# Shaping a minibinder against the loops of a deaminase

Let's begin with an arginine. It sits between two prolines on a loop of our target, the 2-iminobutanoate/2-iminopropanoate deaminase from Actinomycetes, and offers a partner both a positive charge and a backbone available for hydrogen bonding.

Here is the target: MNDIVGHTDRAPRPAGPYSQSRRRGSVVACAGQAGIRADGSVAEGFVLQFRQTLENLRETLAASGADLTDVIQVRVFLTDPAQFAEMNEVYADFFTDPLPVRTTVTVTLPAPLLVEADLLAVVAD

And here is our starting minibinder, 63 residues long: DPDLLDEGSLRVVLWRAEQAAKYEGTDDIAAVFLDIGENLDPEILEKKLENFKEFAKRYYAEQ

Folding the sequences together gives this model.
């Protein structure tokens, strides 16, 4: 069974007892990412933060041998539901048909973070 | 100064360092900063660490 503890210096290191991503067989799960660059800087504004979030997830997916085309489920956590339209615009640059399923909810995040996301992927043979 | 984090970024780094320190059973946030910060030129890292410590002192004084 392919078993990977995914780690990359190209995304923020974990801030606690968790892995950036984990792979068991064909299944990869990624821990939540926010608009934080690997150097600790926070991207300015919603669009840049969400792009950074998705780029971080791309990196942690790659650390477990997957990429965005393997993703079947995305969860997006917003601090402000008014940003839903901007979320969709950025999201469309990263995910194409067949689209993963998605859940979007409103949450509290530490300021100035505006968005977080996680995902689940299944690598096809 | 391009080697230093802005105040918003420092707030997030402090929050992340607090969570990690609590998990590891330590109150040494600066040591945790070094673990979750960048792998950098030592001189730049020392400068970032001093900036972080000054921010943390100011932040806690305002609480």
């Amino acid at each position: 069974m392919n078993d990977i503890v995914g780690h990359t210096d190209r995304a923020p290191r974990p801030a606690g007892p968790y892995s950036q991503s984990r792979r068991r067989g064909s299944v990869v799960a990624c821990a939540g990412q926010a608009g934080i660059r690997a150097d600790g800087s926070v991207a300015e504004g919603f669009v840049l933060q969400f792009r950074q979030t998705l780029e971080n997830l791309r990196e942690t997916l790659a650390a477990s041998g997957a990429d965005l085309t393997d993703v079947i489920q995305v969860r997006v956590f917003l601090t402000d539901p008014a940003q839903f339209a901007e979320m969709n615009e950025v999201y469309a640059d990263f995910f194409t048909d067949p689209l993963p399923v998605r859940t979007t909810v409103t949450v509290t995040l530490p300021a100035p973070l505006l968005v977080e996301a996680d995902l689940l992927a299944v690598v096809a043979d | 100064d391009p080697d230093l984090l802005d105040e918003g970024s420092l707030r997030v780094v402090l929050w992340r360092a607090e969570q990690a320190a609590k998990y590891e059973g330590t109150d040494d946030i600066a040591a945790v900063f070094l673990d979750i910060g960048e792998n950098l030129d030592p001189e730049i890292l020392e400068k970032k660490l001093e900036n972080f410590k000054e921010f943390a002192k100011r932040y806690y004084a305002e609480q």

That arginine is the target's Arg13. The binder's first helix reaches its loop and two others, around target Gly40 and Pro112, while the second helix meets Arg13 through the backbone of binder Asp35.

Every structure and every effect on binding here comes from a computer model's assessment of the interface, with nothing measured. A script chooses the edits, always in the binder, and we compare each candidate with the best design so far, the parent.

## 1. Ser9→His and Glu38→Arg

We start with Ser9→His in the first helix and Glu38→Arg in a loop, and predicted binding is greatly reduced. In the parent, Ser9 rests against target Ser41 and hydrogen-bonds to the backbone of target Val42, while Glu38 has no consistent partner. The candidate cannot be placed reliably on the target. Histidine may be too bulky for the serine's spot, but either edit could be responsible. We keep the starting design.

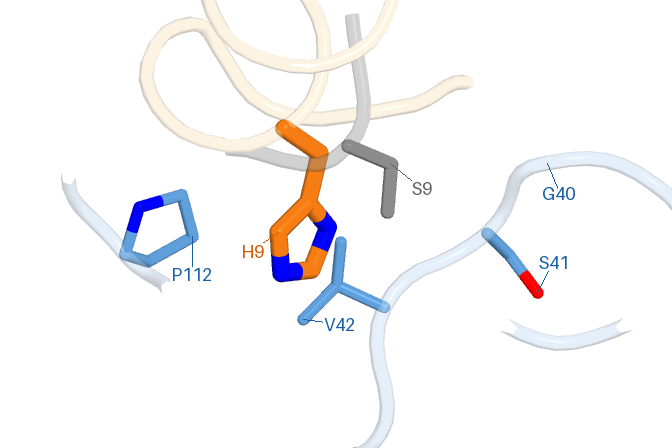
Ser9→His, with the old side chain in gray, the new one in orange, and target Gly40, Ser41, Val42 and Pro112 in blue. These views use one predicted model apiece and draw its polar contacts as dashes; only those that persist from model to model count as bonds in the text.

## 2. Arg16→Met

Arg16→Met, alone in the first helix, scores far below the parent. The binder's arginine hydrogen-bonds to the backbone of target Arg13 and lies against target Ala15 and Ile36. Methionine offers a long, flexible chain but cannot donate that bond, and no trustworthy arrangement of the complex emerges. The suggestion is that this particular parent leans heavily on the bond, and the arginine stays.

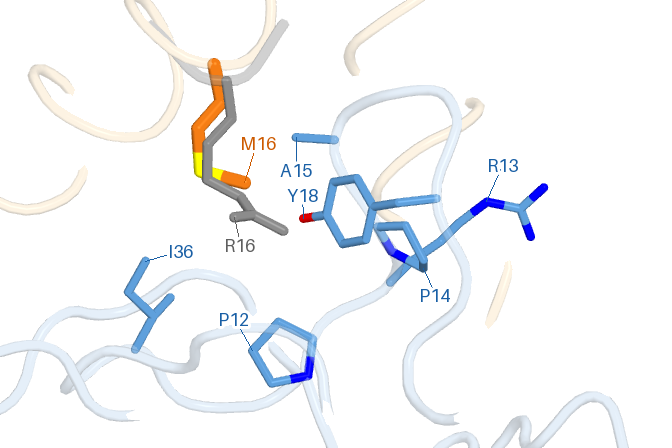
Arg16→Met beside target Arg13, Ala15, Tyr18 and Ile36.

## 3. Gly37→Phe

With Gly37→Phe in the second helix, predicted binding is improved. Glycine makes no lasting contact, whereas the new ring lies over target Asp39 and Gly40. Binder Leu40 and Lys48 also come against target Asp39, the lysine forming a salt bridge, although binder Val12 leaves target Pro112.

A glycine in the target leaves its backbone exposed, which plausibly makes a good resting place for a flat ring. This candidate becomes the parent.

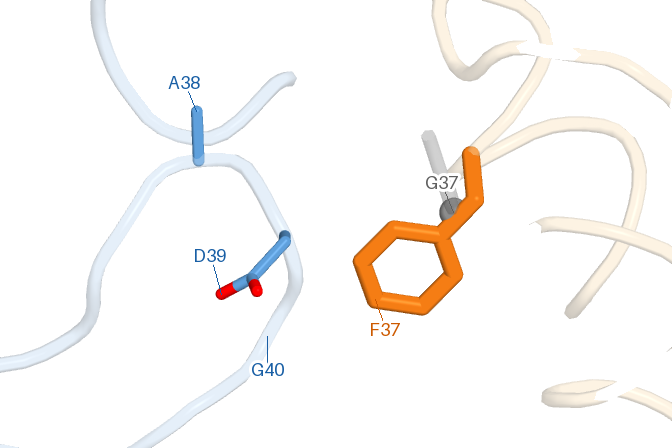
Gly37→Phe with target Ala38, Asp39 and Gly40.

## 4. Arg11→Val and Phe37→His

Together, Arg11→Val and Phe37→His are expected to reduce affinity. Position 11, in the first helix, only grazes target Ala111 with either side chain. The visible difference is at binder position 37, where histidine merely brushes target Ala38, Asp39 and Gly40. A smaller, more polar ring probably covers this loop less well, though we cannot exclude a cost from the valine. Neither edit is kept.

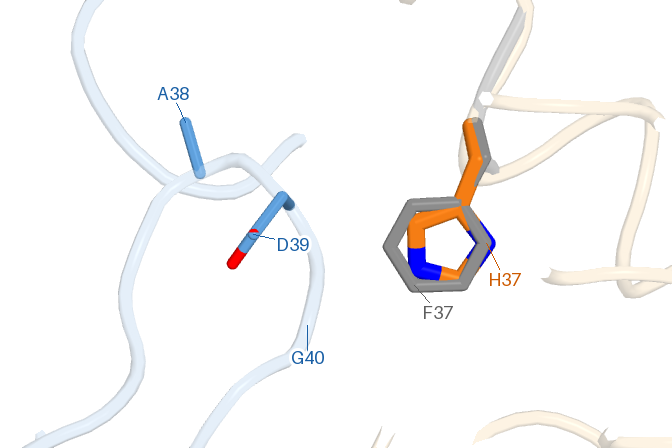
Phe37→His next to target Ala38, Asp39 and Gly40.

## 5. Ile36→Phe and Asn51→Gln

Now take the binder's Ile36→Phe and Asn51→Gln, a pair that scores above the parent. In the second helix, phenylalanine touches target Ala15, just as isoleucine does. Position 51, in the third helix, has no regular contact before or after. Binder Leu40 and Lys48 actually lose some packing against target Asp39, so the contacts don't explain the gain. We carry both edits forward.

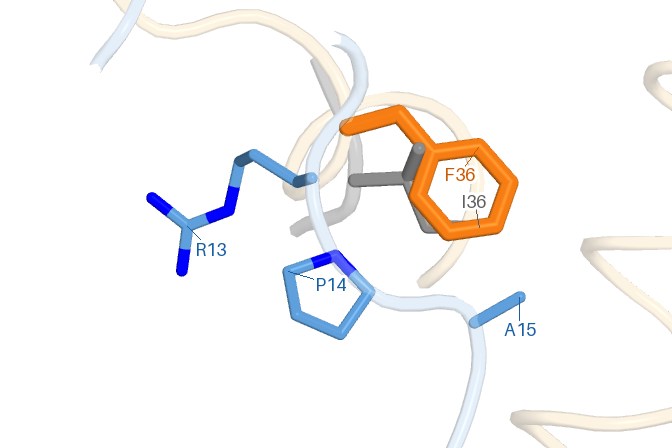
Ile36→Phe alongside target Arg13, Pro14 and Ala15.

## 6. Ala17→Leu and Ala30→Asp

Ala17→Leu in the first helix and Ala30→Asp in the second are together expected to enhance affinity. Neither position steadily touches the target in either form, so look at the neighbours. Binder Phe36 now spreads onto target Arg13 and Pro14, and binder Arg16 renews its packing against target Ile36. Perhaps the edits adjust how the helices sit, though we can't say which matters. Both join the parent.

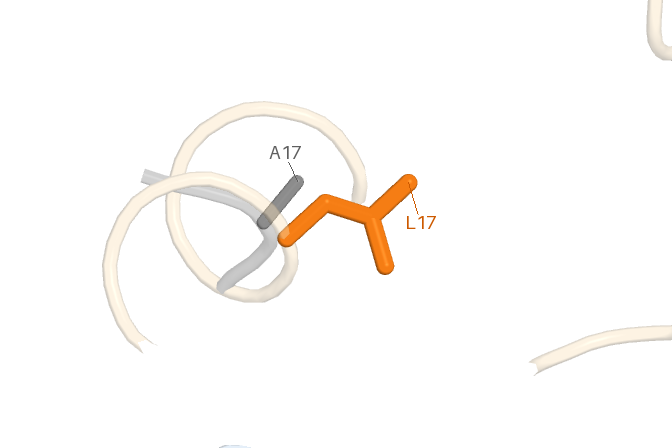
Ala17→Leu, with no target residue near enough to be shown.

## 7. Glu38→Lys

Reverse a charge with Glu38→Lys, and predicted binding is essentially unchanged. In the current parent, this loop glutamate forms a salt bridge with target Arg13. Lysine puts a positive charge beside that arginine instead, and binder Asn39 loses its packing against target Asp9. You might expect a penalty, but water may screen these charges enough that their pairing is worth little. The parent stays.

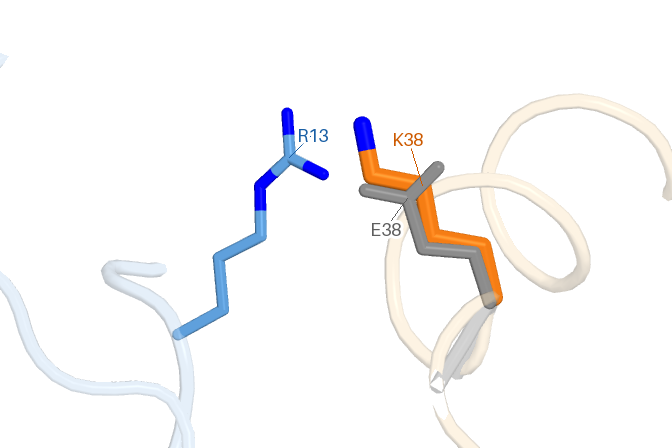
Glu38→Lys near target Arg13.

## 8. Arg16→Asp and Phe37→Tyr

The candidate with Arg16→Asp and Phe37→Tyr scores below the parent. Aspartate still touches target Ala15, but gives up target Ile36 and the hydrogen bond to the backbone of target Arg13. Tyrosine covers target Asp39 and Gly40 as phenylalanine does, and binder Lys48 gains packing against that aspartate. The losses point toward the short, acidic side chain at position 16, without isolating it. We drop both edits.

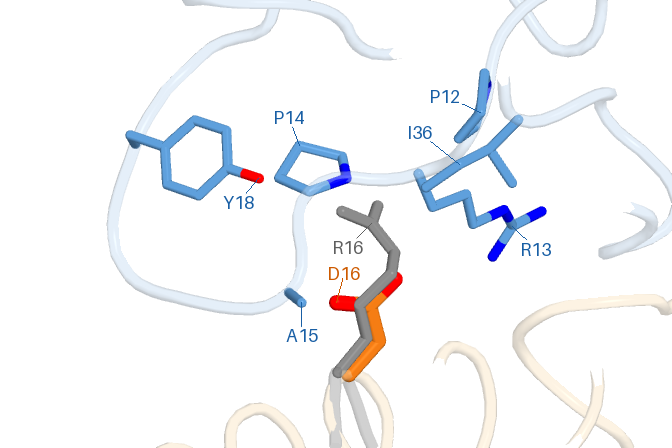
Arg16→Asp among target Arg13, Ala15, Tyr18 and Ile36.

## 9. Phe36→Glu

Phe36→Glu reduces predicted binding. The binder's ring lies along target Arg13, Pro14 and Ala15. Glutamate keeps only the arginine, adding a hydrogen bond to its backbone, while binder Tyr23 picks up target Gly16. It seems that broad nonpolar coverage of this stretch is worth more than the new polar contact, and we retain Phe36.

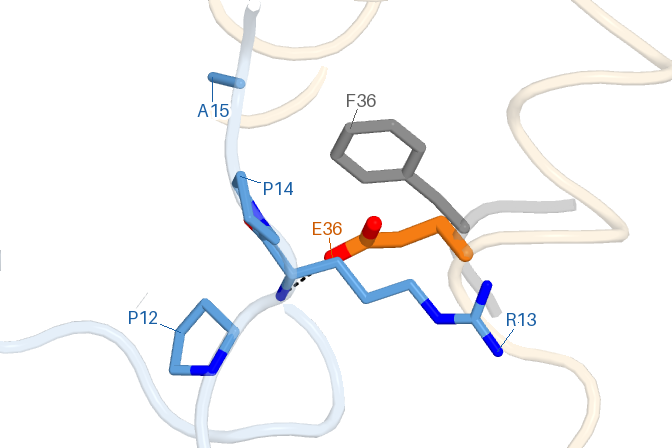
Phe36→Glu against target Pro12, Arg13, Pro14 and Ala15.

## 10. Glu38→Lys and Leu49→Phe

Glu38→Lys returns with Leu49→Phe, and the candidate scores about level with the parent. Again, like charges replace the salt bridge at target Arg13, and binder Asn39 slips from target Asp9. Binder Lys48 gains packing against target Asp39, but neighbouring position 49 in the third helix makes no dependable contact with either side chain. The added ring appears to have nothing on the target to cover, and the parent stands.

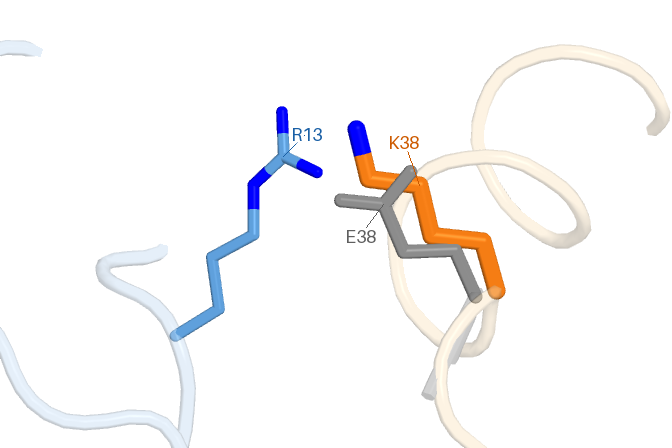
The Glu38→Lys edit of this pair, with target Arg13.

## 11. Arg16→Met and Lys48→Arg

Combine Arg16→Met with Lys48→Arg, and predicted binding is roughly unchanged. Methionine holds on to target Ala15 but loses target Ile36 and the bond to target Arg13. From the third helix, Arg48 preserves the salt bridge with target Asp39 and adds a hydrogen bond to its backbone. Binder Ser9 and Val12 gain packing against target Val42 and Pro112 respectively, while binder Leu5 and Asn39 lose some.

Remember how costly this methionine is in the starting design. The edits accumulated since, the new Arg48, or both may be compensating. With no net gain, we keep the parent.

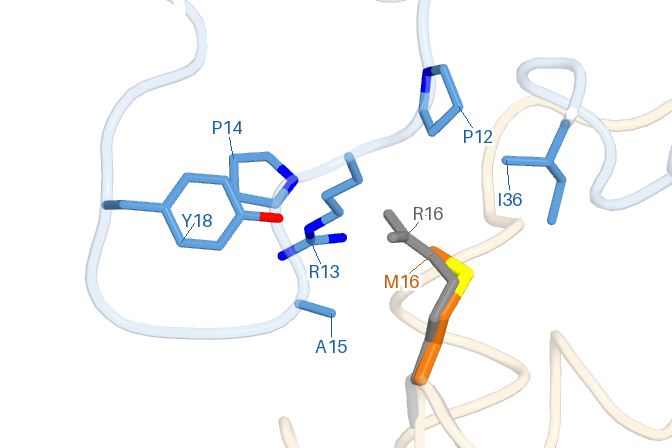
Arg16→Met in this candidate, with target Arg13, Ala15, Tyr18 and Ile36.

## 12. Arg16→Val and Phe36→Met

Arg16→Val with Phe36→Met is expected to reduce affinity sharply. Both new side chains touch only target Ala15. Gone are the arginine's backbone hydrogen bond and its reach to target Ile36, along with the ring's coverage of target Arg13 and Pro14. Binder Val12 also loses target Ile36. Loosening both positions on the same target loop may explain the size of the drop, and neither edit survives.

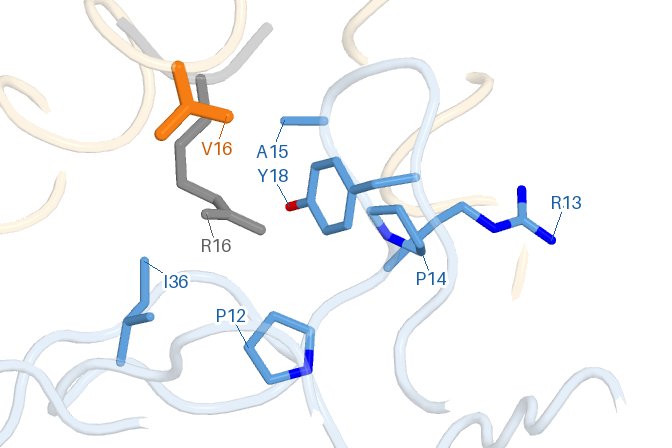
Arg16→Val with target Arg13, Pro14, Ala15 and Ile36.

## 13. Leu5→Phe and Leu40→Tyr

Two loop edits, Leu5→Phe and Leu40→Tyr, give a candidate that scores below the parent. Phe5 sits against target Gly40 and Ser41, like the leucine it replaces. Tyr40 stays on target Asp39 and adds a hydrogen bond to its backbone, but binder Lys48 loses its salt bridge there, and binder Asn39 its packing against target Asp9. The tyrosine may crowd out the lysine, though the pair leaves the cause uncertain. We set both aside.

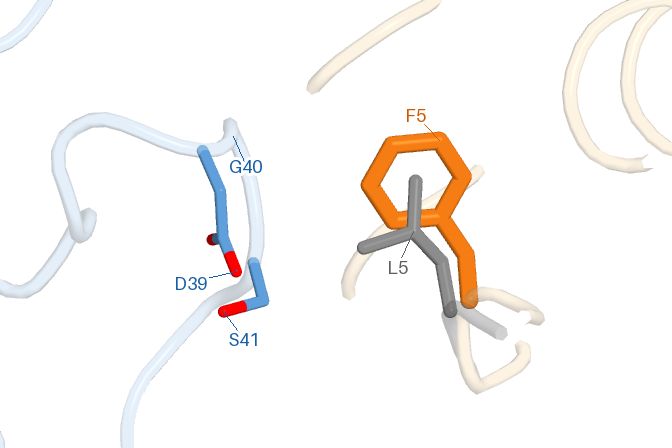
Leu5→Phe beside target Asp39, Gly40 and Ser41.

## 14. Glu38→Lys and Lys48→Tyr

When Glu38→Lys comes with Lys48→Tyr, predicted binding is reduced. Lys38 again brings like charge to target Arg13, and Tyr48 only skims target Asp39, with no salt bridge. Binder Leu5 and Asn39 also shed packing against target Gly40 and Asp9 respectively. Since Glu38→Lys alone makes little difference in this parent, the likelier cause is losing the positive charge at binder position 48. The parent remains.

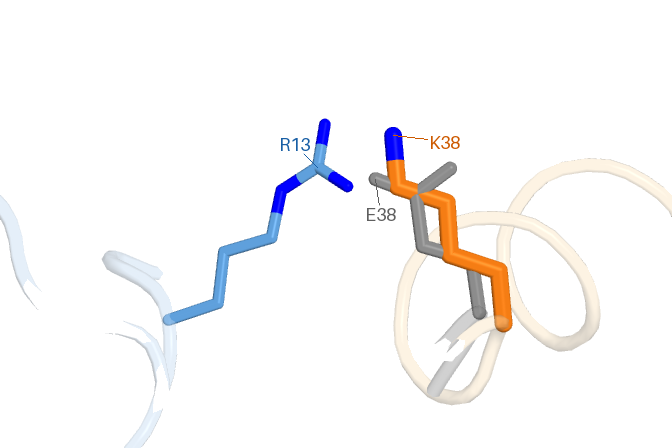
Glu38→Lys in this candidate, shown with target Arg13.

## 15. Leu5→Tyr and Lys48→Arg

Leu5→Tyr and Lys48→Arg together improve predicted binding. Tyr5 maintains contact with target Gly40 and Ser41 and adds a hydrogen bond to the backbone of target Asp39, while Arg48 keeps the salt bridge to that residue. Elsewhere, binder Tyr23 gains target Gly16, and binder Asn39 loses packing against target Asp9.

Engaging both the backbone and the charge of target Asp39 is a plausible reason for the gain, although neither edit is tested alone. This is our new parent.

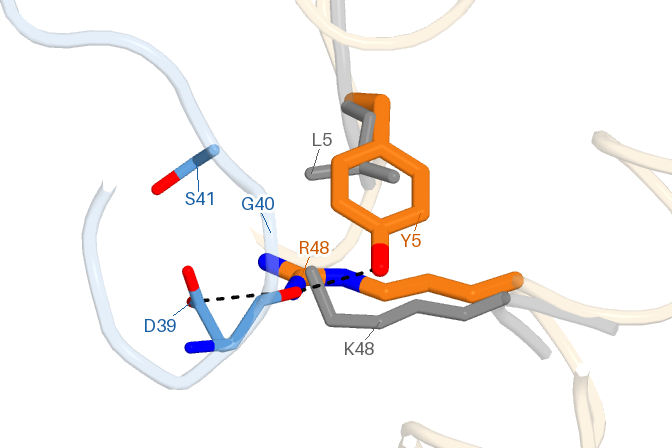
Leu5→Tyr and Lys48→Arg around target Asp39, Gly40 and Ser41.

## 16. Gly8→Tyr

Gly8→Tyr, in the first helix, scores below the parent. Glycine lies at the fringe of target Val42 and Pro112. Tyrosine settles against that proline, and so does binder Val12. Added contact doesn't account for the decline; perhaps the large ring disturbs the seating of the helix. We keep the glycine.

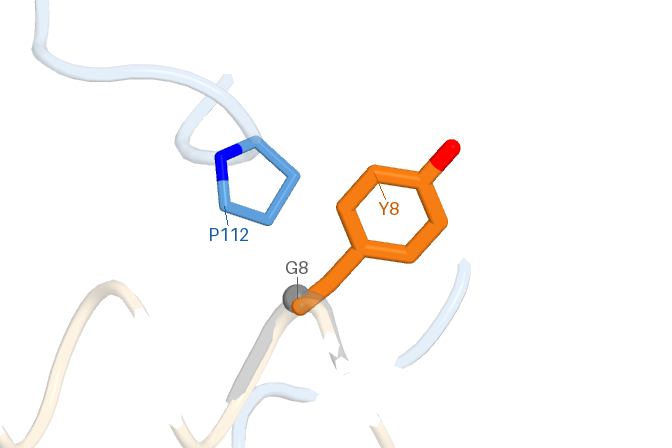
Gly8→Tyr next to target Pro112.

## What this target wants

The best design overall is candidate 15, which scores far above the start and has a confidently predicted interface. It carries Leu5→Tyr, Ala17→Leu, Ala30→Asp, Ile36→Phe, Gly37→Phe, Lys48→Arg and Asn51→Gln.

Here is its sequence: DPDLYDEGSLRVVLWRLEQAAKYEGTDDIDAVFLDFFENLDPEILEKRLEQFKEFAKRYYAEQ

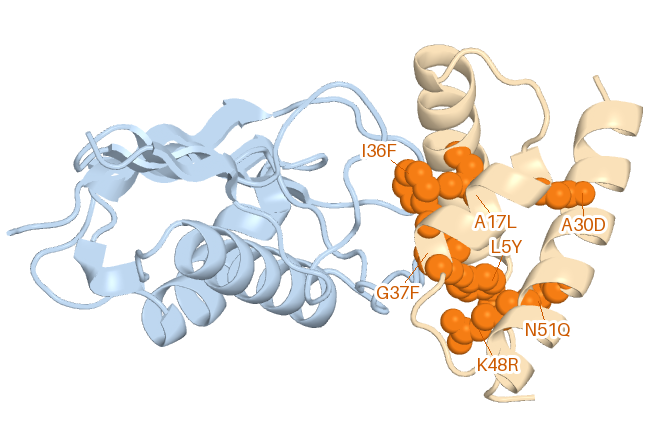
The whole final complex, with the target in pale blue, the binder in pale orange, and side chains that differ from the start as orange spheres.

So let's return to the target's Arg13. Along its loop, the predictions favor a binder arginine at 16, long enough to bond to the backbone and reach target Ile36, and a phenylalanine at 36 to cover the nonpolar surface. Pairing the target arginine's charge with binder Glu38 seems to matter little.

Around target Asp39 and Gly40, they favor phenylalanine at binder position 37 and a positive charge at 48, with arginine there and tyrosine at 5 the best combination tried. The first helix supplies further contacts retained from the start: small, polar Ser9 at the backbone of target Val42, Val12 against target Ile36, Val42 and Leu113, and Trp15 on target Pro110.

In the binder, the predictions argue against glutamate at 36 and tyrosine at 8, and tolerate methionine at 16 only alongside other changes. With less certainty, because the edits come in pairs, they also disfavor short side chains at 16, histidine at 9 or 37, and tyrosine at 40 or 48. Overall, they favor a binder that lays nonpolar rings over the target's Arg13 and Asp39 loops, hydrogen-bonds to their backbones, and keeps a positive partner beside that aspartate.